Review of a nanobody designed against a Sphingorhabdus putative quinol monooxygenase

The starting design is a 123-residue nanobody that sits against a putative quinol monooxygenase from Sphingorhabdus sp. through its CDR3 loop and one face of its framework. All structures and binding outcomes here are computational predictions, not experimental measurements. Numbering is sequential along each chain.

Target, possibly one domain of the protein: MVMIALMIIVMGHIRVRPEDTELFRRRLSDHAATVRGFDGCLHYAIAADMEDAGLWWISERWRDRETQGAHMAGDHMARFNMMMKHVKITEARIESFETDQPGQWLIRT

Starting nanobody: QVQLVESGGGLVQAGGSLRLSCAASESISSLYSMGWFRQAPGPEREFVATIEMSNGRTYYRNSVKGRFTISRDNAKNTVYLQMNNMKPEDTAVYYCAALRPLPNTPFFNYNYWGQGTQVTVSS

Predicted structure:
Amino acid sequence: MVMIALMIIVMGHIRVRPEDTELFRRRLSDHAATVRGFDGCLHYAIAADMEDAGLWWISERWRDRETQGAHMAGDHMARFNMMMKHVKITEARIESFETDQPGQWLIRT
Amino acid sequence: QVQLVESGGGLVQAGGSLRLSCAASESISSLYSMGWFRQAPGPEREFVATIEMSNGRTYYRNSVKGRFTISRDNAKNTVYLQMNNMKPEDTAVYYCAALRPLPNTPFFNYNYWGQGTQVTVSS
Repeated sequence: MVMIALMIIVMGHIRVRPEDTELFRRRLSDHAATVRGFDGCLHYAIAADMEDAGLWWISERWRDRETQGAHMAGDHMARFNMMMKHVKITEARIESFETDQPGQWLIRT
Repeated sequence: QVQLVESGGGLVQAGGSLRLSCAASESISSLYSMGWFRQAPGPEREFVATIEMSNGRTYYRNSVKGRFTISRDNAKNTVYLQMNNMKPEDTAVYYCAALRPLPNTPFFNYNYWGQGTQVTVSS
């Protein structure tokens, strides 16, 4: 039987102390560029909340658990975490979900 | 620092079974996740199986689903990988890994690793 691989969706938020948001943004921007180039990374986006200073939203899509798992074990993550130790993060909630191929809502203008 | 020590590796015939153990130096209930990765000659390190400590949920590489089972014993601070119906392609060094969040970072990675245990499956 051919196994249909489930996609991995990662969603969450991070709250950063306001005086650290510029450092957070710089380090995260470099990291995101790296992650977007990895095999299996279909989407990697992090956005500042429009109204709540210090709040950041995370969304990721990965082809399968194998590629998402390799990302979690990669040296780039260890390096990023070292560089982030000077950023005060006061709250975080990051969750992953396995899902079928996406049903698409296509909006073209 | 969490120290992880693997045991149970060895030589097994195709179709056989092995059970790997990973003993942790501190309570595993305080970790977010533990699991197993493997590395064969040449290929990159592969995800095999992980378990979330808070809820007991398990995740498997597709090629091992139905053959491998990850489990834990909190009282012994140990995680196990039961490997059944083993195949030559399962030959690798198996590494235990743990995800312990560091202070002031939510960017999770498997940040603690054992030294590895060799598993060889002969045809």

In CDR3, Pro106 and Phe107 occupy a hydrophobic patch that includes the target's Ile14, Phe80, Ile89 and Ala92. Nanobody residues Thr105, Phe107 and Asn109 hydrogen-bond to the target's Asn81, while Asn104 bonds to target backbone and Tyr110 lies against the target's Met72. The framework and CDR2 cover a helical stretch of the target from Arg65 to Ala73. Each candidate is made from the running best and compared with it.

Phenylalanine in place of Pro103, in CDR3, is favored by the calculation. The proline has no steady target contact, whereas the ring rests against the target's Asn81 and Lys85. The added surface plausibly outweighs the loss of a hydrogen bond from the nanobody's Asn104 to the Lys85 backbone. Phe103 joins the running best.

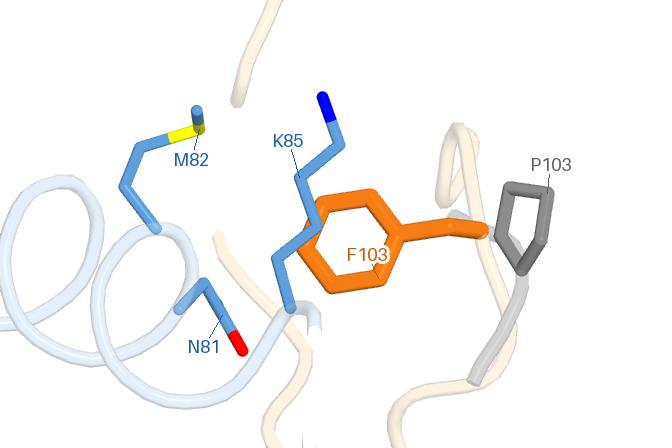
Phenylalanine (orange, new) in place of Pro103 (gray, old), with target residues Asn81, Met82 and Lys85 in blue. Throughout, dashed lines are the polar contacts of just the one model drawn; the description keeps to bonds found in a majority of the models.

Glutamate in place of Phe103 is strongly disfavored by the calculation. Contact with the target's Asn81 and Lys85 disappears, and the nanobody's Pro106 loses touch with the target's Ile94. Although glutamate could in principle pair with lysine, no steady pairing forms, suggesting that this site rewards nonpolar surface more than opposite charge.

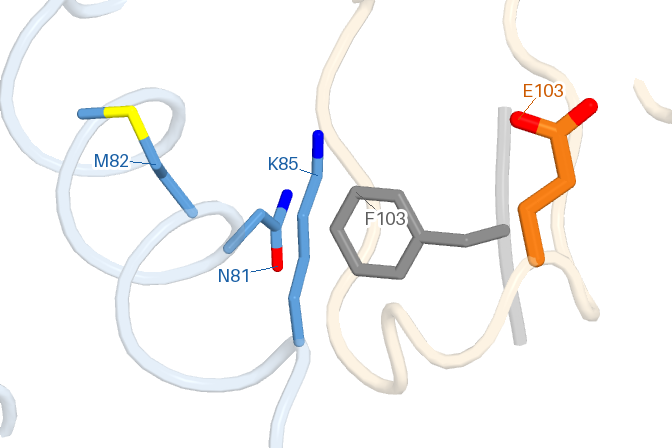
Glutamate in place of Phe103, beside the target's Asn81, Met82 and Lys85.

Glutamate in place of Tyr110, further along CDR3, makes a far poorer predicted binder. Tyrosine leans on the target's Met72 and shares a backbone-to-backbone hydrogen bond with it; with glutamate, the complex cannot be modelled reliably. Glutamate has the same backbone groups, so the likelier problem is exchanging a ring for a charge beside methionine.

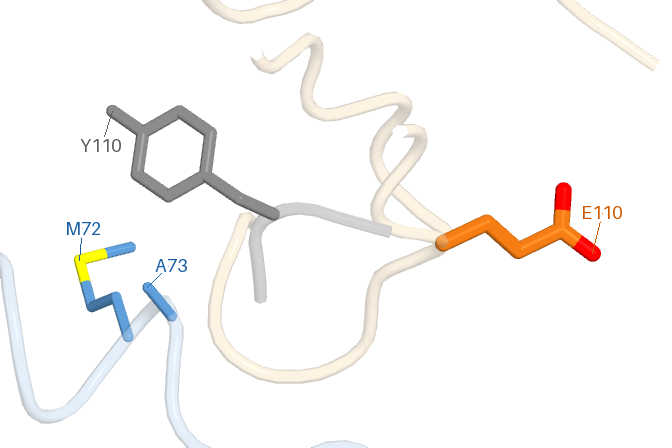
Glutamate in place of Tyr110, overlaid on the earlier pose near the target's Met72 and Ala73.

With phenylalanine in place of Leu99, early in CDR3, the candidate underperforms in silico. Leucine only grazes the target's Met72, and the larger ring makes no steady contact. The nanobody's Phe108 and Asn109 now reach Met72, but Phe103 leaves the target's Asn81. The extra bulk may shift the loop without benefit.

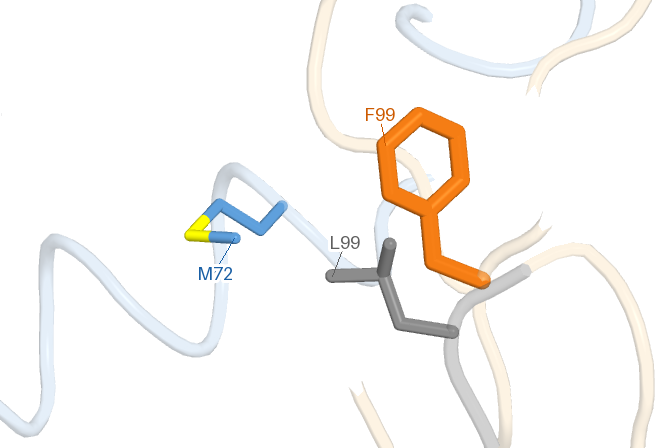
Phenylalanine in place of Leu99, with the target's Met72.

Alanine in place of Asn111, late in CDR3, is predicted to be damaging. Neither residue holds a contact with the target, yet the framework's Phe47 loses the target's Gly69, and the nanobody's Asn104 loses its bond to the target's Ile89 backbone. Any effect appears indirect, perhaps through loop shape.

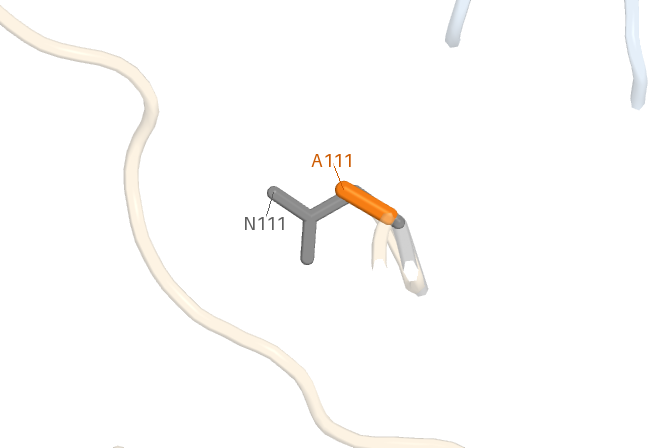
Alanine in place of Asn111, with no target residue close enough to draw.

Methionine in place of Pro106, together with glutamine in place of Asn109, is predicted to destabilize the complex severely. The proline fits among the target's Ile14, Ile89, Ala92 and Ile94, while the asparagine touches its Met77 and bonds to Asn81. No dependable pose emerges with the replacements. Both are longer and more flexible, but their effects cannot be separated.

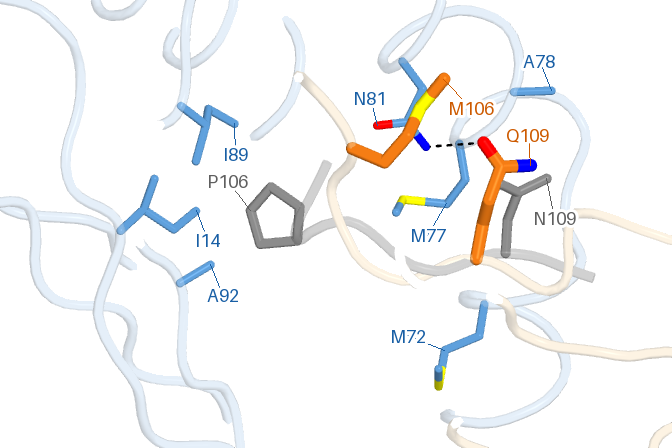
Methionine in place of Pro106 and glutamine in place of Asn109, among the target's Ile14, Met72, Met77, Asn81, Ile89 and Ala92.

The next candidate has phenylalanine in place of Tyr59, in CDR2, and valine in place of Pro106. It underperforms badly in silico. Phe59 preserves tyrosine's contacts with the target's Arg65 and Glu98. Val106, however, leaves the hydrophobic patch and touches the target's Asn81, which the nanobody's Phe103 no longer reaches. This points toward the valine, although neither mutation is tested alone.

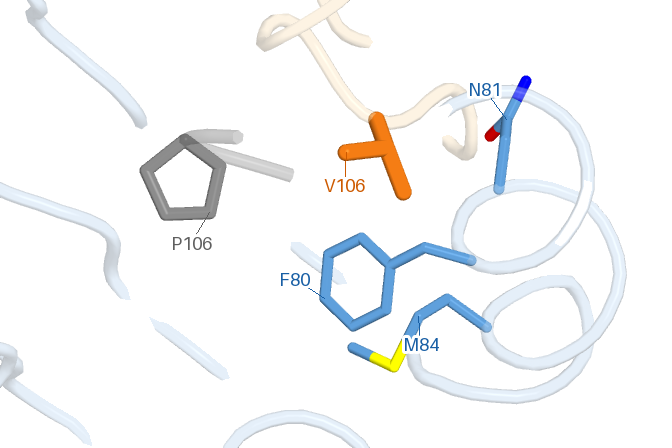
Valine in place of Pro106, with the old binder overlaid on the new pose near the target's Phe80, Asn81 and Met84.

Valine in place of Asn104, in CDR3, is heavily disfavored by the calculation. Asparagine hydrogen-bonds to the backbone of the target's Ile89, and the valine variant has no trustworthy placement. Valine lacks a polar side chain and also resists the turn conformations that asparagine readily adopts, so either bonding or loop geometry could be responsible.

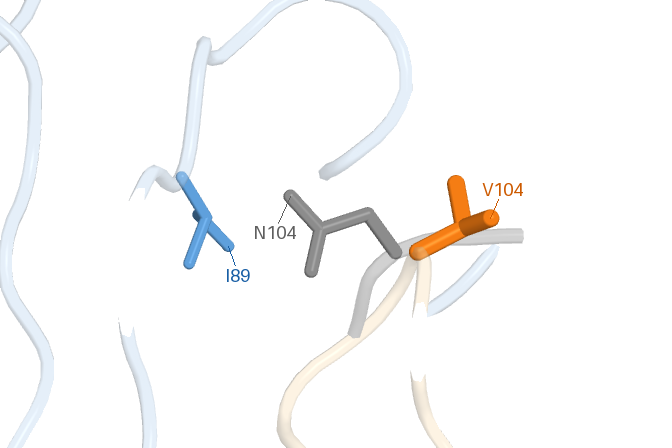
Valine in place of Asn104, beside the target's Ile89.

Glutamate in place of Pro106 gives a much poorer predicted binder. Proline's fit against the target's Ile14, Ile89, Ala92 and Ile94 gives way to an uncertain pose. Burying a carboxylate among these nonpolar side chains should be costly, and the loop also loses proline's rigidity.

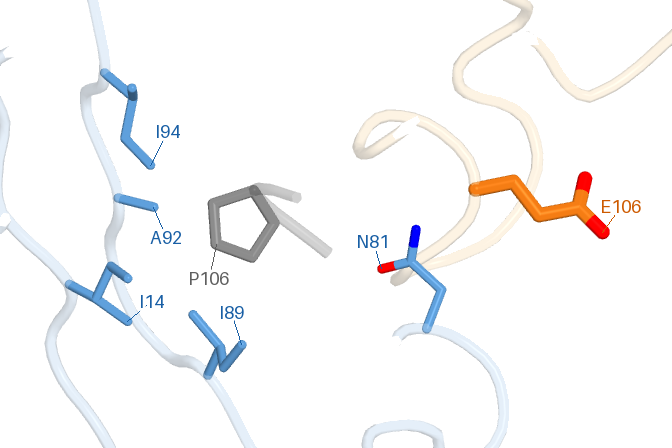
Glutamate in place of Pro106, overlaid on the earlier pose among the target's Ile14, Asn81, Ile89, Ala92 and Ile94.

Serine in place of Thr105, in CDR3, outperforms the running best in silico. Both residues hydrogen-bond to the target's Asn81. The nanobody's Phe107 gains contact with the target's Ile58, while Phe103 loses Asn81 and Asn104 loses its bond to the Ile89 backbone. Removing a branch next to the backbone may let the loop settle differently, though these mixed changes offer no clear explanation. Ser105 is carried forward with Phe103.

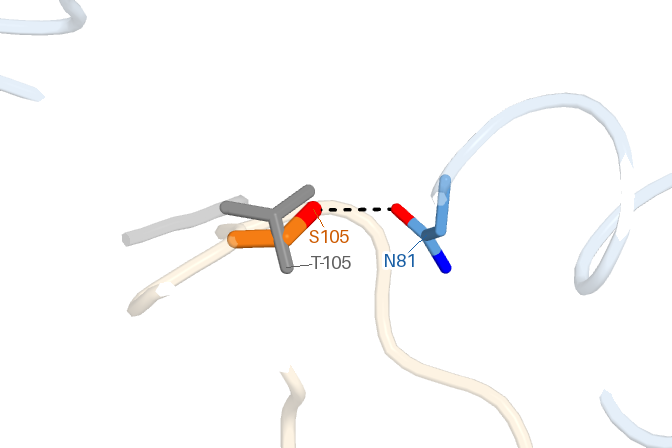
Serine in place of Thr105, next to the target's Asn81.

On this background, phenylalanine in place of Leu99 is disfavored by the calculation. Leucine's faint touch on the target's Met72 again vanishes. The nanobody's Ser105 and Phe108 pick up the target's Met84 and Met72, respectively, while the framework's Asn62 loses the target's Ala5. As before, the ring seems to rearrange its neighbors without finding a partner.

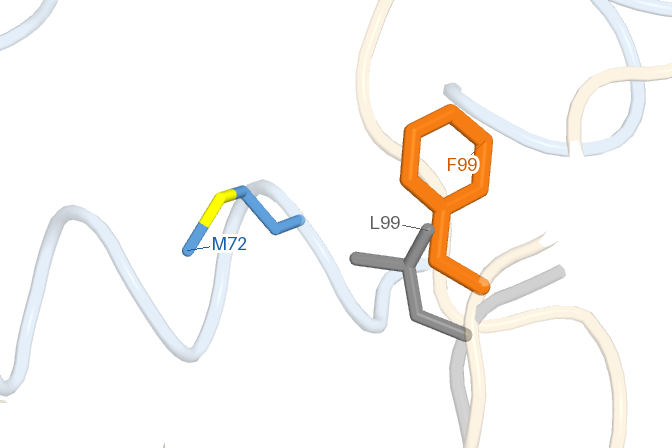
Phenylalanine in place of Leu99 in the Ser105 design, with the target's Met72.

Glutamate in place of Tyr110, now alongside Ser105, is predicted to be highly damaging. Tyrosine's packing and backbone bond with the target's Met72 are again replaced by an unreliable pose. The repetition supports the idea that the ring helps secure this part of the loop.

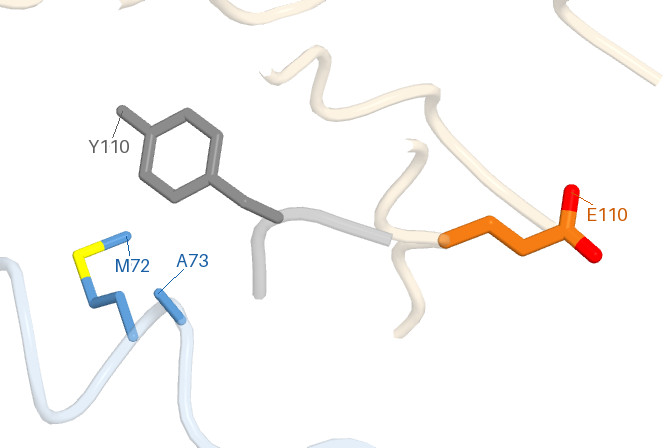
Glutamate in place of Tyr110, overlaid on the Ser105 design's pose near the target's Met72 and Ala73.

Alanine in place of Asn111, on the same background, is predicted to destabilize the complex greatly. Neither side chain steadily touches the target, and the only contact change is a gain between the nanobody's Tyr110 and the target's Ala73. The contacts do not explain the result; Asn111 may support the loop internally.

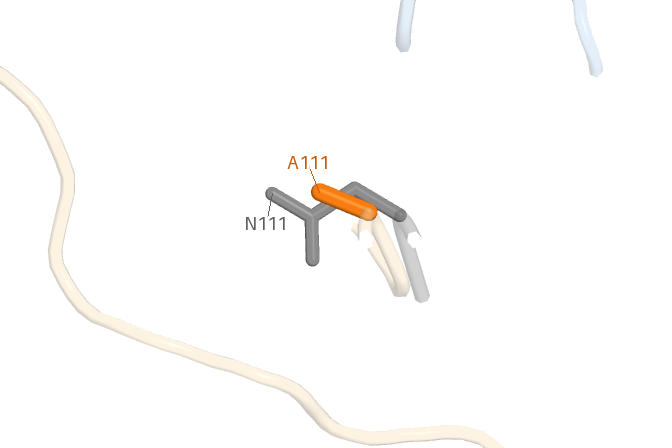
Alanine in place of Asn111 in the Ser105 design, with no target residue within drawing range.

Alanine in place of Ser33, in CDR1, yields a poorer predicted binder. Neither residue engages the target, and the interface contacts stay the same. The lost hydroxyl might matter within the nanobody, but the contacts give no evidence for this.

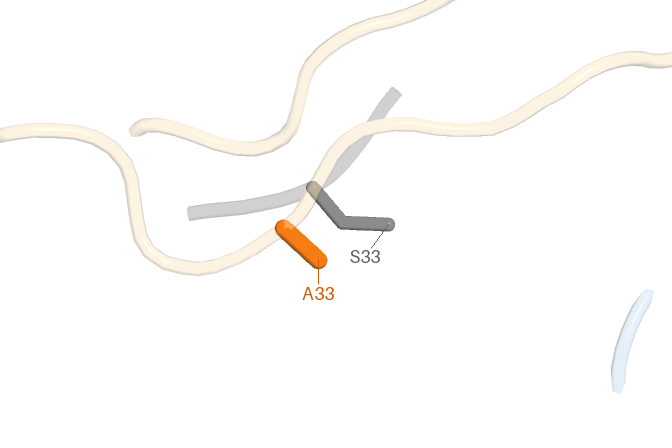
Alanine in place of Ser33, with no target residue near enough to show.

With leucine in place of Asn109, the candidate underperforms by a wide margin in silico. Leucine keeps contact with the target's Met77 and adds Ala78, but gives up the hydrogen bond to Asn81. The nanobody's Phe107 also loses the target's Ile58. Extra nonpolar contact apparently cannot substitute for a hydrogen-bonding side chain here.

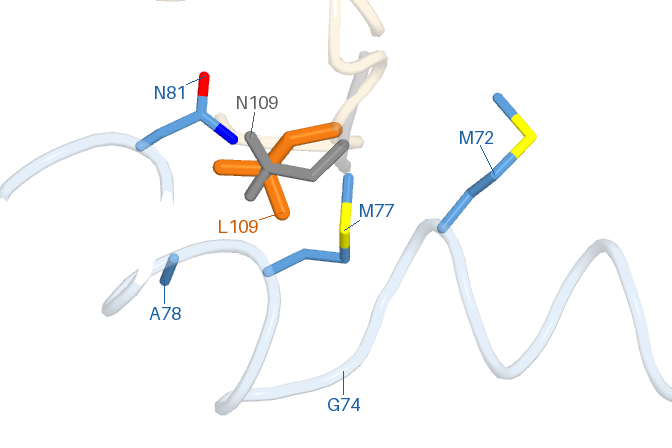
Leucine in place of Asn109, among the target's Met72, Gly74, Met77, Ala78 and Asn81.

Threonine in place of Asn109, combined with alanine in place of Asn111, is strongly disfavored by the calculation. Threonine trades the target's Met77 and Asn81 for a hydrogen bond to its Met72 backbone, while position 111 remains out of contact. The nanobody's Leu99 and Tyr110 gain the target's Met72 and Ala73, respectively, and Phe107 loses Ile58. Ala111 alone already carries a large predicted penalty, so this says little about threonine.

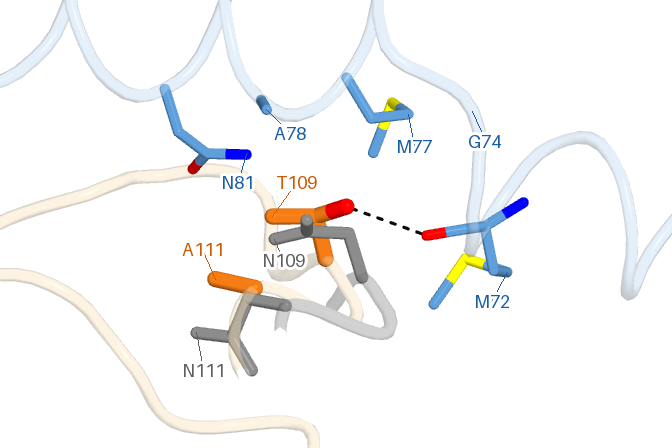
Threonine in place of Asn109 and alanine in place of Asn111, with the target's Met72, Gly74, Met77, Ala78 and Asn81.

Glycine in place of Pro106 and leucine in place of Asn109 together make a far poorer predicted binder. No credible pose remains to replace proline's hydrophobic contacts or asparagine's bond to the target's Asn81. Glycine offers neither a side chain nor rigidity, but Leu109 is heavily disfavored by itself, so glycine's share is unknown.

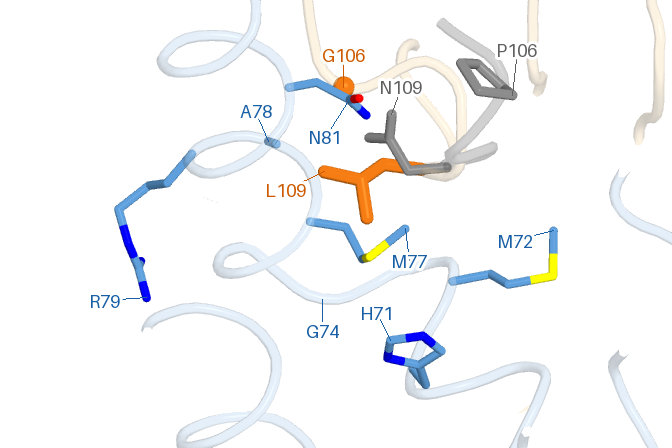
Glycine in place of Pro106 and leucine in place of Asn109, overlaid on the earlier pose near the target's Met72, Met77, Ala78 and Asn81.

Glutamine in place of Pro106 is predicted to be very damaging. The contacts with the target's Ile14, Ile89, Ala92 and Ile94 again give way to an unresolved placement. Since glutamine is neutral, charge alone is unlikely to explain the glutamate result. The site seems to need proline's compact, rigid, nonpolar ring.

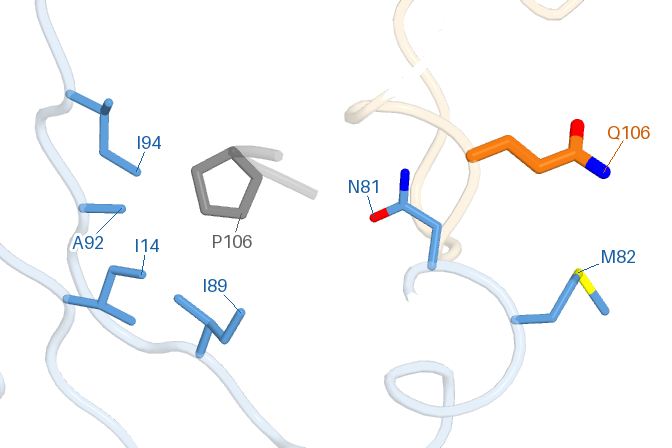
Glutamine in place of Pro106, overlaid on the earlier pose among the target's Ile14, Asn81, Ile89, Ala92 and Ile94.

Leucine in place of Ser105, together with threonine in place of Asn109, is predicted to be advantageous. Both old hydrogen bonds to the target's Asn81 go. Leucine instead lies against the target's Asn81 and Met84, while threonine keeps Met77 and bonds to the Met72 backbone. The nanobody's Leu102 and Phe103 gain Asn81, and Phe107 exchanges the target's Leu28 and Ile58 for Met84. Broader nonpolar coverage of the helix, with a polar anchor retained, may explain the gain, but neither mutation can be credited alone. Both are kept.

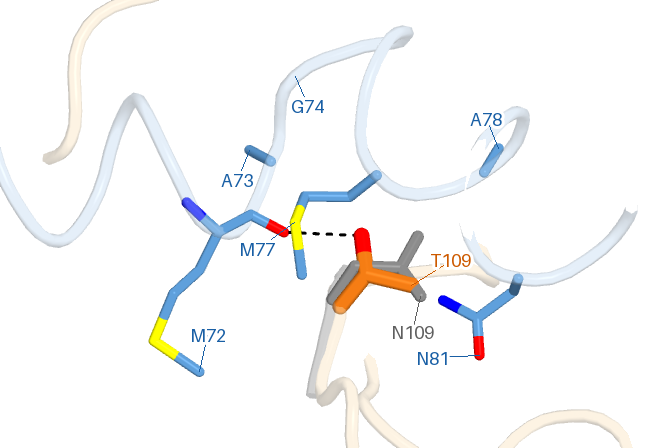
Threonine in place of Asn109, among the target's Met72, Ala73, Gly74, Met77, Ala78 and Asn81.

This candidate is the best overall, carrying Phe103, Leu105 and Thr109. It is a far better predicted binder than the starting design, and its interface is modelled with confidence.

Final nanobody: QVQLVESGGGLVQAGGSLRLSCAASESISSLYSMGWFRQAPGPEREFVATIEMSNGRTYYRNSVKGRFTISRDNAKNTVYLQMNNMKPEDTAVYYCAALRPLFNLPFFTYNYWGQGTQVTVSS

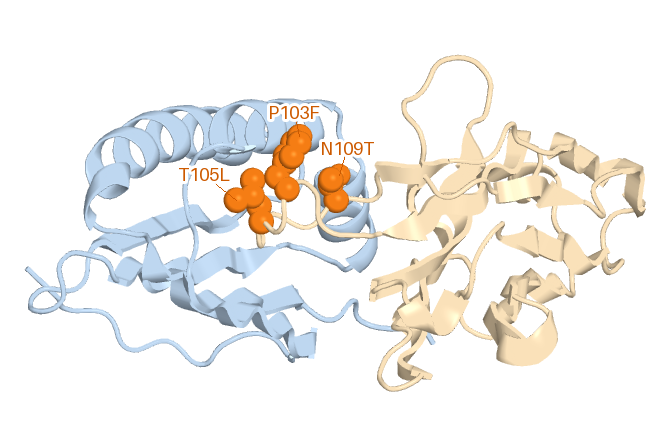
The whole final complex, with the target pale blue, the nanobody pale orange and side chains that differ from the start as orange spheres.

The predictions favor a binder whose CDR3 covers the target's helix around Asn81 and reaches the adjacent hydrophobic patch. They favor an aromatic ring at nanobody position 103, against the target's Asn81, Met82 and Lys85, and proline at 106, against Ile14, Ile89 and Ala92. Leucine at 105 is favored in combination with a small hydrogen-bonding threonine at 109, while tyrosine at 110 holds the target's Met72. The nanobody's Phe107 and Phe108, and the framework contacts along the target's Arg65 to Ala73, also carry the modelled interface, but are untested by mutation.

The calculations argue against glutamate at nanobody positions 103, 106 and 110, added bulk at 99, and a purely nonpolar leucine at 109. Every candidate that replaces Pro106 is strongly disfavored. They also favor retaining the nanobody's Ser33, Asn104 and Asn111, even though none has a steady target contact in the final model.